# Side-chain edits to a minibinder against a Cro/CI family regulator

The binder covered a surface of loops and helices in the C-terminal half of its target, a Cro/CI family transcriptional regulator from Pseudomonadota. That surface mixed exposed backbone with hydrophobic and charged side chains. The binder was a helical miniprotein of 80 residues.

Target sequence: MEELKHFLNSLSLKEQRDFAERCGTTLGYLRKSISKKSILGAEICVAIERESKGEVTRKHLVPHWEFRWPELIE

Starting binder sequence: SAEEAEELKRKLMRIYESYKRKELSADEAIERMKSLQRPFDKVERSLSEKAVREFYASLMKEGSPVFKNIREKRRARRNQ

This is the structural model for those sequences.
Amino acid sequence: MEELKHFLNSLSLKEQRDFAERCGTTLGYLRKSISKKSILGAEICVAIERESKGEVTRKHLVPHWEFRWPELIE
Amino acid sequence: SAEEAEELKRKLMRIYESYKRKELSADEAIERMKSLQRPFDKVERSLSEKAVREFYASLMKEGSPVFKNIREKRRARRNQ
Repeated sequence: MEELKHFLNSLSLKEQRDFAERCGTTLGYLRKSISKKSILGAEICVAIERESKGEVTRKHLVPHWEFRWPELIE
Repeated sequence: SAEEAEELKRKLMRIYESYKRKELSADEAIERMKSLQRPFDKVERSLSEKAVREFYASLMKEGSPVFKNIREKRRARRNQ
């Protein structure tokens, strides 16, 4: 979650909102989830990884990624 | 629901036991786990955030040794 926070903070406010929209969510939801350390849904996690071009990964976003994406087990 | 979370946990435990008994390879165990994505979605939507945290904490406690073993087996195979 810190990786997501740092990624968003590197963007302008407009870019942050556009990023959240491309992930199928809102900036408010992402900021709330970072603050509360909420568990993001699997689809949003995949979208964040895609839209950040791999700077923020599903492994960064959730500690239980092995259960949700066993295909990522090396 | 809590009922669905327990069923999902039981399915995972059965996969782990089959892997431990060498009835499944590491790759086969991973394939079986991939089929559980819809049940995970359902559990996450049906439980409170606190209950979801507790559910995954329980799974990680029991599953981490199994995942470590799976990773070691795959790594050893790649190094041959």

All structures and binding outcomes here were predicted, with no affinity measurements behind them. Each mutant was made from, and compared with, the incumbent, meaning the best design up to that point.

## 1. Arg71Asn

Arg71Asn, in the binder's third helix, was inferior to the starting design by the score. The arginine had formed a salt bridge with target Glu66 and rested against target Ile73. Asparagine is shorter and uncharged, so it probably could not replace that pairing, although the mutant gave no reliable model of the complex to confirm this.

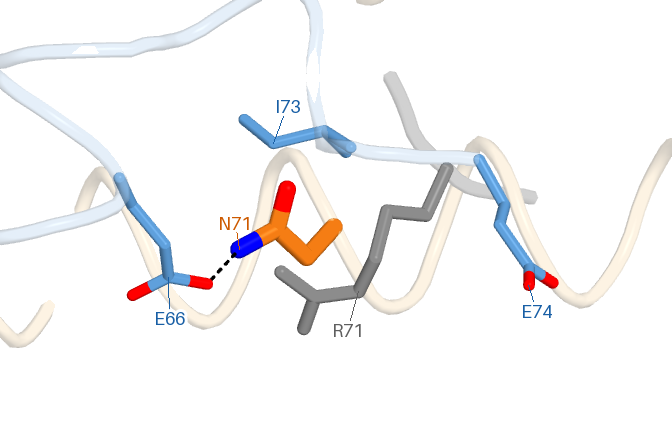
Arg71Asn, with the old side chain in gray, the new one in orange, and target Glu66, Ile73 and Glu74 in blue. These views use one predicted model apiece and draw its polar contacts as dashes; some don't hold up in repeat predictions, and the text doesn't count them.

## 2. Tyr56Gln

Tyr56Gln, also in the third helix, was predicted to be damaging. The tyrosine had lain against target His64, whereas the mutant could not be placed on the target with confidence. A flexible polar amide was plausibly a poor substitute for the broad face of an aromatic ring.

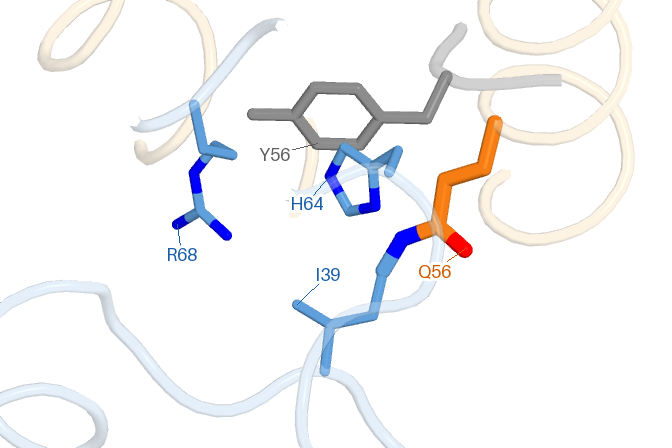
Tyr56Gln beside target Ile39, His64 and Arg68.

## 3. Arg53Phe

The third-helix edit Arg53Phe was predicted to be tolerated, ranking about level with the starting design, which remained the incumbent. Arginine had hydrogen-bonded to the backbone of target Lys37 and packed against target Ile39. Phenylalanine kept only the Ile39 contact, where its hydrophobic ring may have made up for the missing bond.

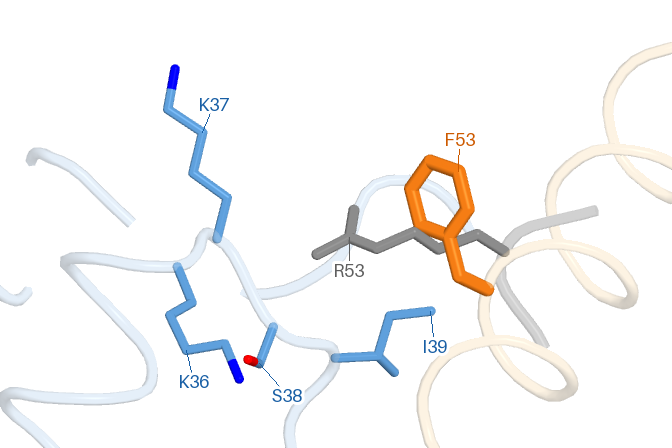
Arg53Phe with target Lys36, Lys37, Ser38 and Ile39.

## 4. Arg71Leu

By the score, Arg71Leu was inferior to the incumbent. Leucine could in principle suit target Ile73, but it could not reproduce arginine's salt bridge to target Glu66, and no dependable bound arrangement emerged. With both a polar and a hydrophobic replacement falling short, the position appeared to need arginine's charge, its reach, or both.

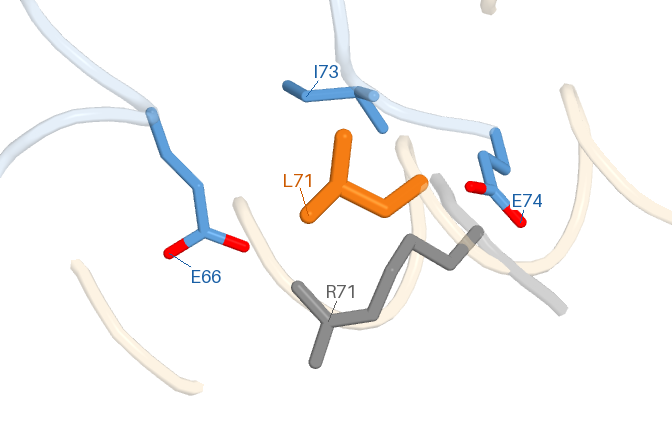
Arg71Leu laid onto the incumbent's pose, with target Glu66, Ile73 and Glu74.

## 5. Arg53Lys

Arg53Lys was predicted to be advantageous, and this mutant became the incumbent. Lysine preserved the hydrogen bond to the backbone of target Lys37 and the contact with target Ile39, while adding a bond to the backbone of target Lys36. Nearby, binder Glu49 gained a hydrogen bond to the Ile39 backbone. Lysine's compact ammonium group may have fitted among the carbonyls better than arginine's wide guanidinium, while phenylalanine had offered them no donor.

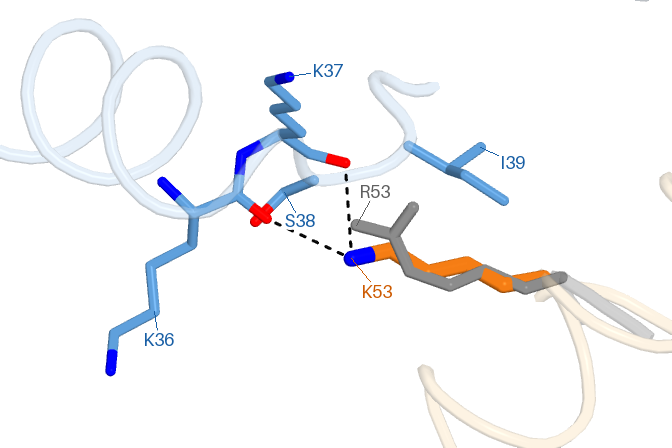
Arg53Lys alongside target Lys36, Lys37, Ser38 and Ile39.

## 6. Arg74Val

Arg74Val, late in the third helix, was inferior by the score to the new incumbent. Arginine had bonded to the backbone of target Ile73 and leaned on target Glu74, but valine only grazed them. Elsewhere, binder Leu12 lost contact with target Phe67, and binder Gln37 lost both its bond to that residue's backbone and its packing against target Arg68. Releasing the target's C-terminus may therefore have shifted the wider interface.

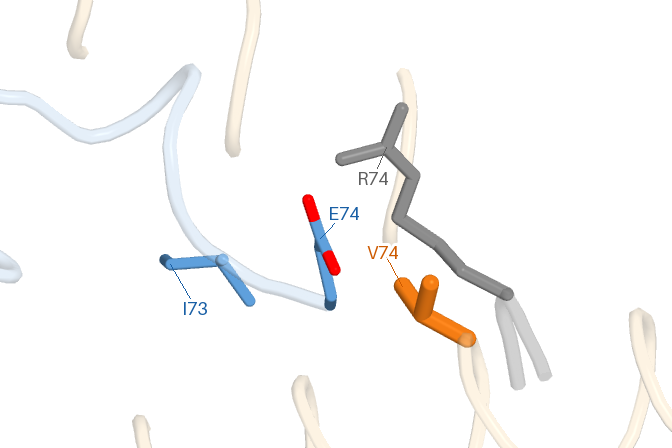
Arg74Val near target Ile73 and Glu74.

## 7. Tyr56Asp

The prediction for Tyr56Asp was that it would be severely damaging. In the incumbent, the tyrosine ring met target His64 and Phe67; with aspartate, the binding geometry was uncertain. Like glutamine, aspartate removed the aromatic surface, and its larger penalty may have reflected the cost of putting a short, charged group beside a hydrophobic patch.

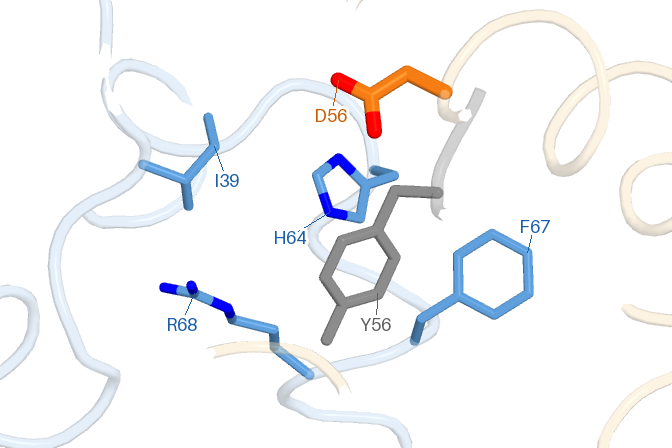
Tyr56Asp with target Ile39, His64, Phe67 and Arg68.

## 8. Ile70Glu

Ile70Glu, in the third helix, was far inferior by the score. Isoleucine had only brushed target Ile73, and the mutant yielded no trustworthy complex, so the contacts did not explain a loss this large. One possibility was repulsion between the added carboxylate and the target's acidic C-terminus.

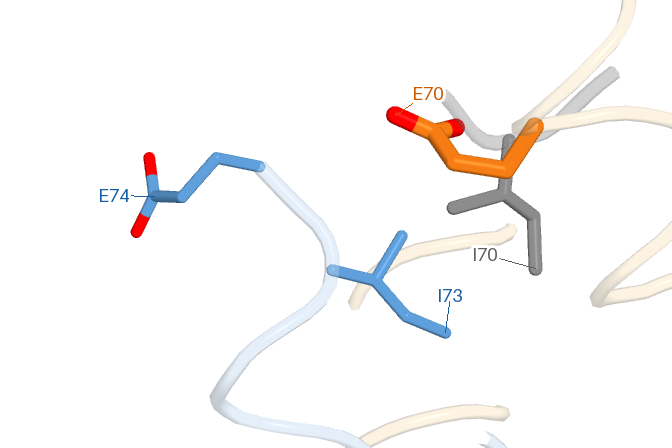
Ile70Glu next to target Ile73 and Glu74.

## 9. Leu12Arg

In the first helix, Leu12Arg was predicted to be highly damaging. Leucine had touched the hydrophobic target residue Phe67, and the arginine mutant had no convincing placement on the target. A long, charged side chain may have been hard to accommodate near that ring, or may have disturbed the packing of the binder's own helices.

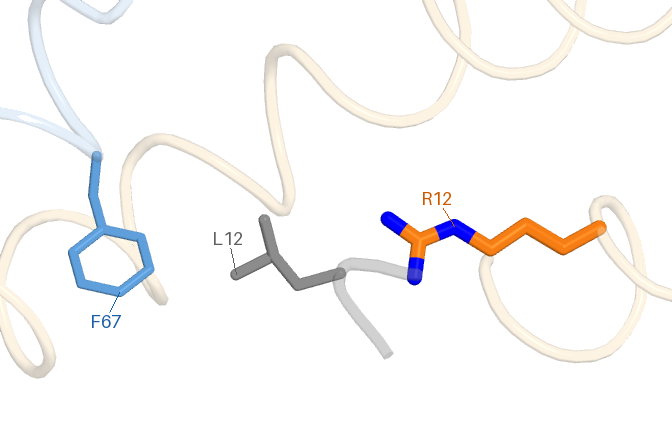
Leu12Arg superimposed on the incumbent's pose, with target Phe67.

## 10. Glu44His

Glu44His, in the second helix, came out inferior by the score. Glutamate had made a salt bridge with target Arg68; histidine instead sat against target Ile39 and hydrogen-bonded to its backbone. Binder Tyr56 picked up packing and a hydrogen bond with Arg68. However, binder Gln37 lost its bonds to Arg68 and the backbone of target Phe67, and binder Leu12 parted from that phenylalanine. The new contacts apparently did not repay these losses.

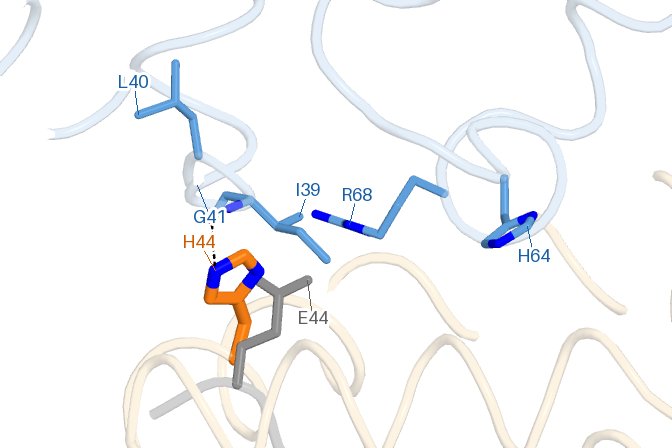
Glu44His among target Ile39, Leu40, Gly41, His64 and Arg68.

## 11. Glu44Gln

Glu44Gln was superior by the score and joined Arg53Lys in the incumbent. Glutamine exchanged the salt bridge to target Arg68 for a hydrogen bond and also bonded to the backbone of target Ile39 and Leu40. Its amide can donate and accept at once, which probably let it link the loop to Arg68 as neither glutamate nor histidine had.

Other contacts moved too. Binder Ile30 and Ile70 settled against target Glu71 and Ile73, respectively, and binder Arg75 bonded to the backbone of target Glu74. Meanwhile, binder Leu12 left target Phe67, binder Met60 left target Pro63, and binder Glu49 lost its bond to the target Ile39 backbone.

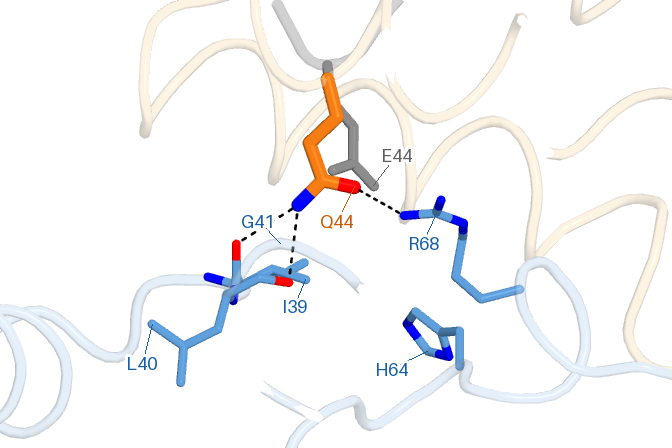
Glu44Gln with target Ile39, Leu40, Gly41, His64 and Arg68.

## 12. Met60Arg

Met60Arg, in the third helix, was predicted to be damaging. Methionine had packed against target His64, while arginine made only glancing contact with target Pro63, His64 and Phe67. This cluster of rings seemed to suit a pliable nonpolar side chain better than a charged one that favors water.

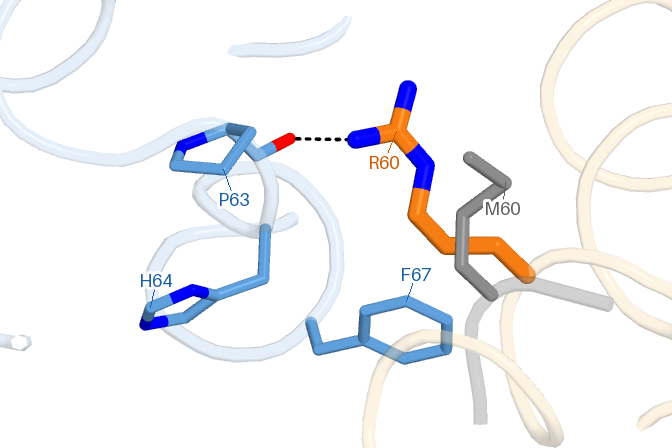
Met60Arg beside target Pro63, His64 and Phe67.

## 13. Phe67Trp

Phe67Trp, in the binder's third helix, gave a mutant that was inferior by the score. Tryptophan retained phenylalanine's contacts with target Glu66, Phe67 and Ile73 and also reached target Pro70. Yet binder Ile30 and Lys34 no longer packed against target Glu71, nor binder Ile70 against target Ile73. The larger ring may have made room for itself at the expense of the surrounding fit.

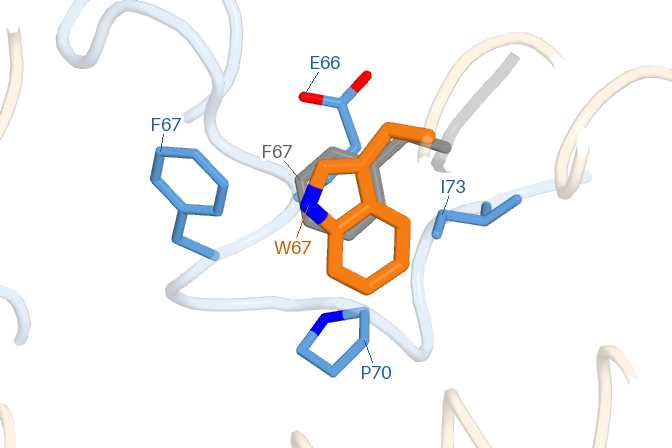
Binder edit Phe67Trp with target Glu66, Phe67, Pro70 and Ile73.

## 14. Ile70Tyr

Ile70Tyr was predicted to be strongly damaging. Tyrosine lay against target Ile73, as isoleucine had, and binder Leu12 and Met13 gained contact with target Phe67. Packing was lost between binder Lys34 and target Glu71, binder Lys53 and target Ile39, and binder Arg71 and target Glu74. These scattered changes suggested that the bulky ring had shifted the binder. Taken with the glutamate result, this pointed to a need for a compact hydrophobic residue.

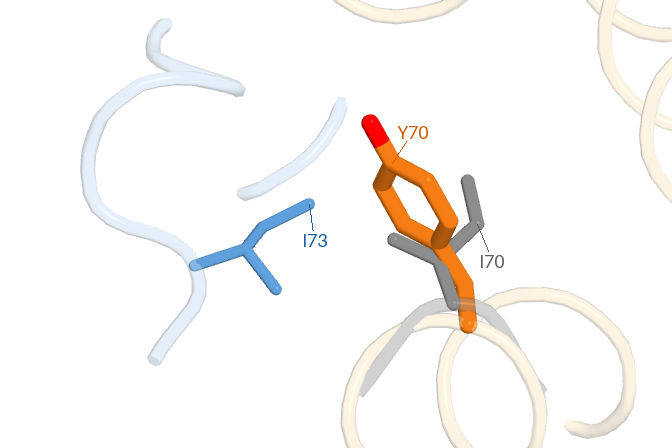
Ile70Tyr next to target Ile73.

## 15. Gln37His

The second-helix edit Gln37His ranked as inferior by the score. Glutamine had hydrogen-bonded to the backbone of target Phe67 and had both bonded to and packed against target Arg68. Histidine merely skimmed target Ala42, Arg68 and Trp69, although binder Met60 gained contact with target Phe67. The rigid imidazole probably could not put its polar atoms where the amide had held them.

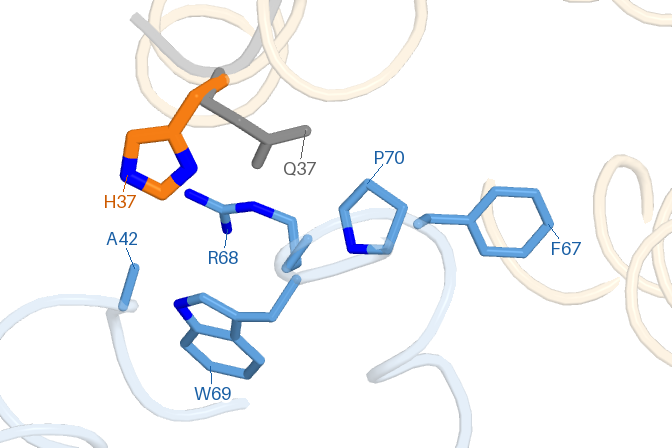
Gln37His among target Ala42, Phe67, Arg68, Trp69 and Pro70.

## 16. Tyr16Phe

Tyr16Phe, in the first helix, was predicted to be advantageous and was carried forward. Both the old and new rings rested on target Phe67, and in the mutant binder Tyr56 regained its contact with that residue. Removing the hydroxyl may have spared the cost of burying a polar group or let the aromatic rings settle closer together.

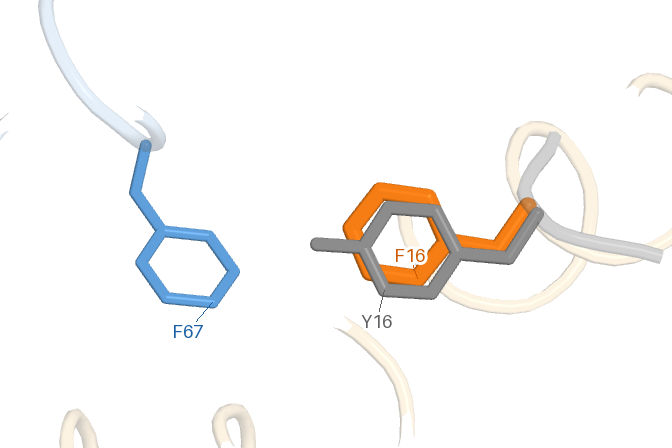
Tyr16Phe beside target Phe67.

## The final design and what the target wanted

The best design carried Tyr16Phe/Glu44Gln/Arg53Lys. It was far superior to the starting design by the score, and its interface was modelled with confidence.

Final binder sequence: SAEEAEELKRKLMRIFESYKRKELSADEAIERMKSLQRPFDKVQRSLSEKAVKEFYASLMKEGSPVFKNIREKRRARRNQ

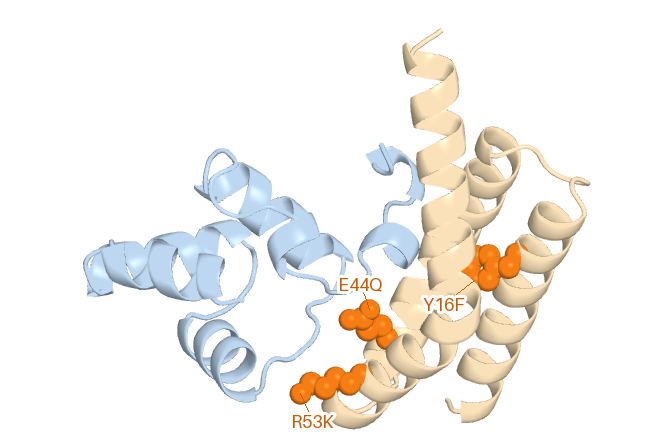
The whole final complex, with the target in pale blue, the binder in pale orange, and the Tyr16Phe/Glu44Gln/Arg53Lys side chains as orange spheres.

The predictions favored a largely nonpolar enclosure for target Phe67, built from binder Phe16, Met33, Phe40, Tyr56, Leu59, Met60 and Phe67. Among the binder residues tried, they preferred phenylalanine at positions 16 and 67, tyrosine at 56 and methionine at 60, along with leucine at 12 and isoleucine at 70, the latter facing target Ile73.

Around that center, they favored polar side chains able to reach the target's backbone. The amides of binder Gln37 and Gln44 each engaged both backbone and target Arg68, which also formed a salt bridge with binder Asp41, a position never varied. Binder Lys53 suited the backbone of target Lys36 and Lys37. Long, basic side chains were preferred at binder positions 71 and 74, where arginines held the target's C-terminal backbone and Arg71 paired with target Glu66.

The predictions disfavored charge at binder positions 12, 56, 60 and 70, loss of the ring at 56, bulkier side chains at 67 and 70, histidine at 37 or 44, and short neutral replacements at 71 or 74.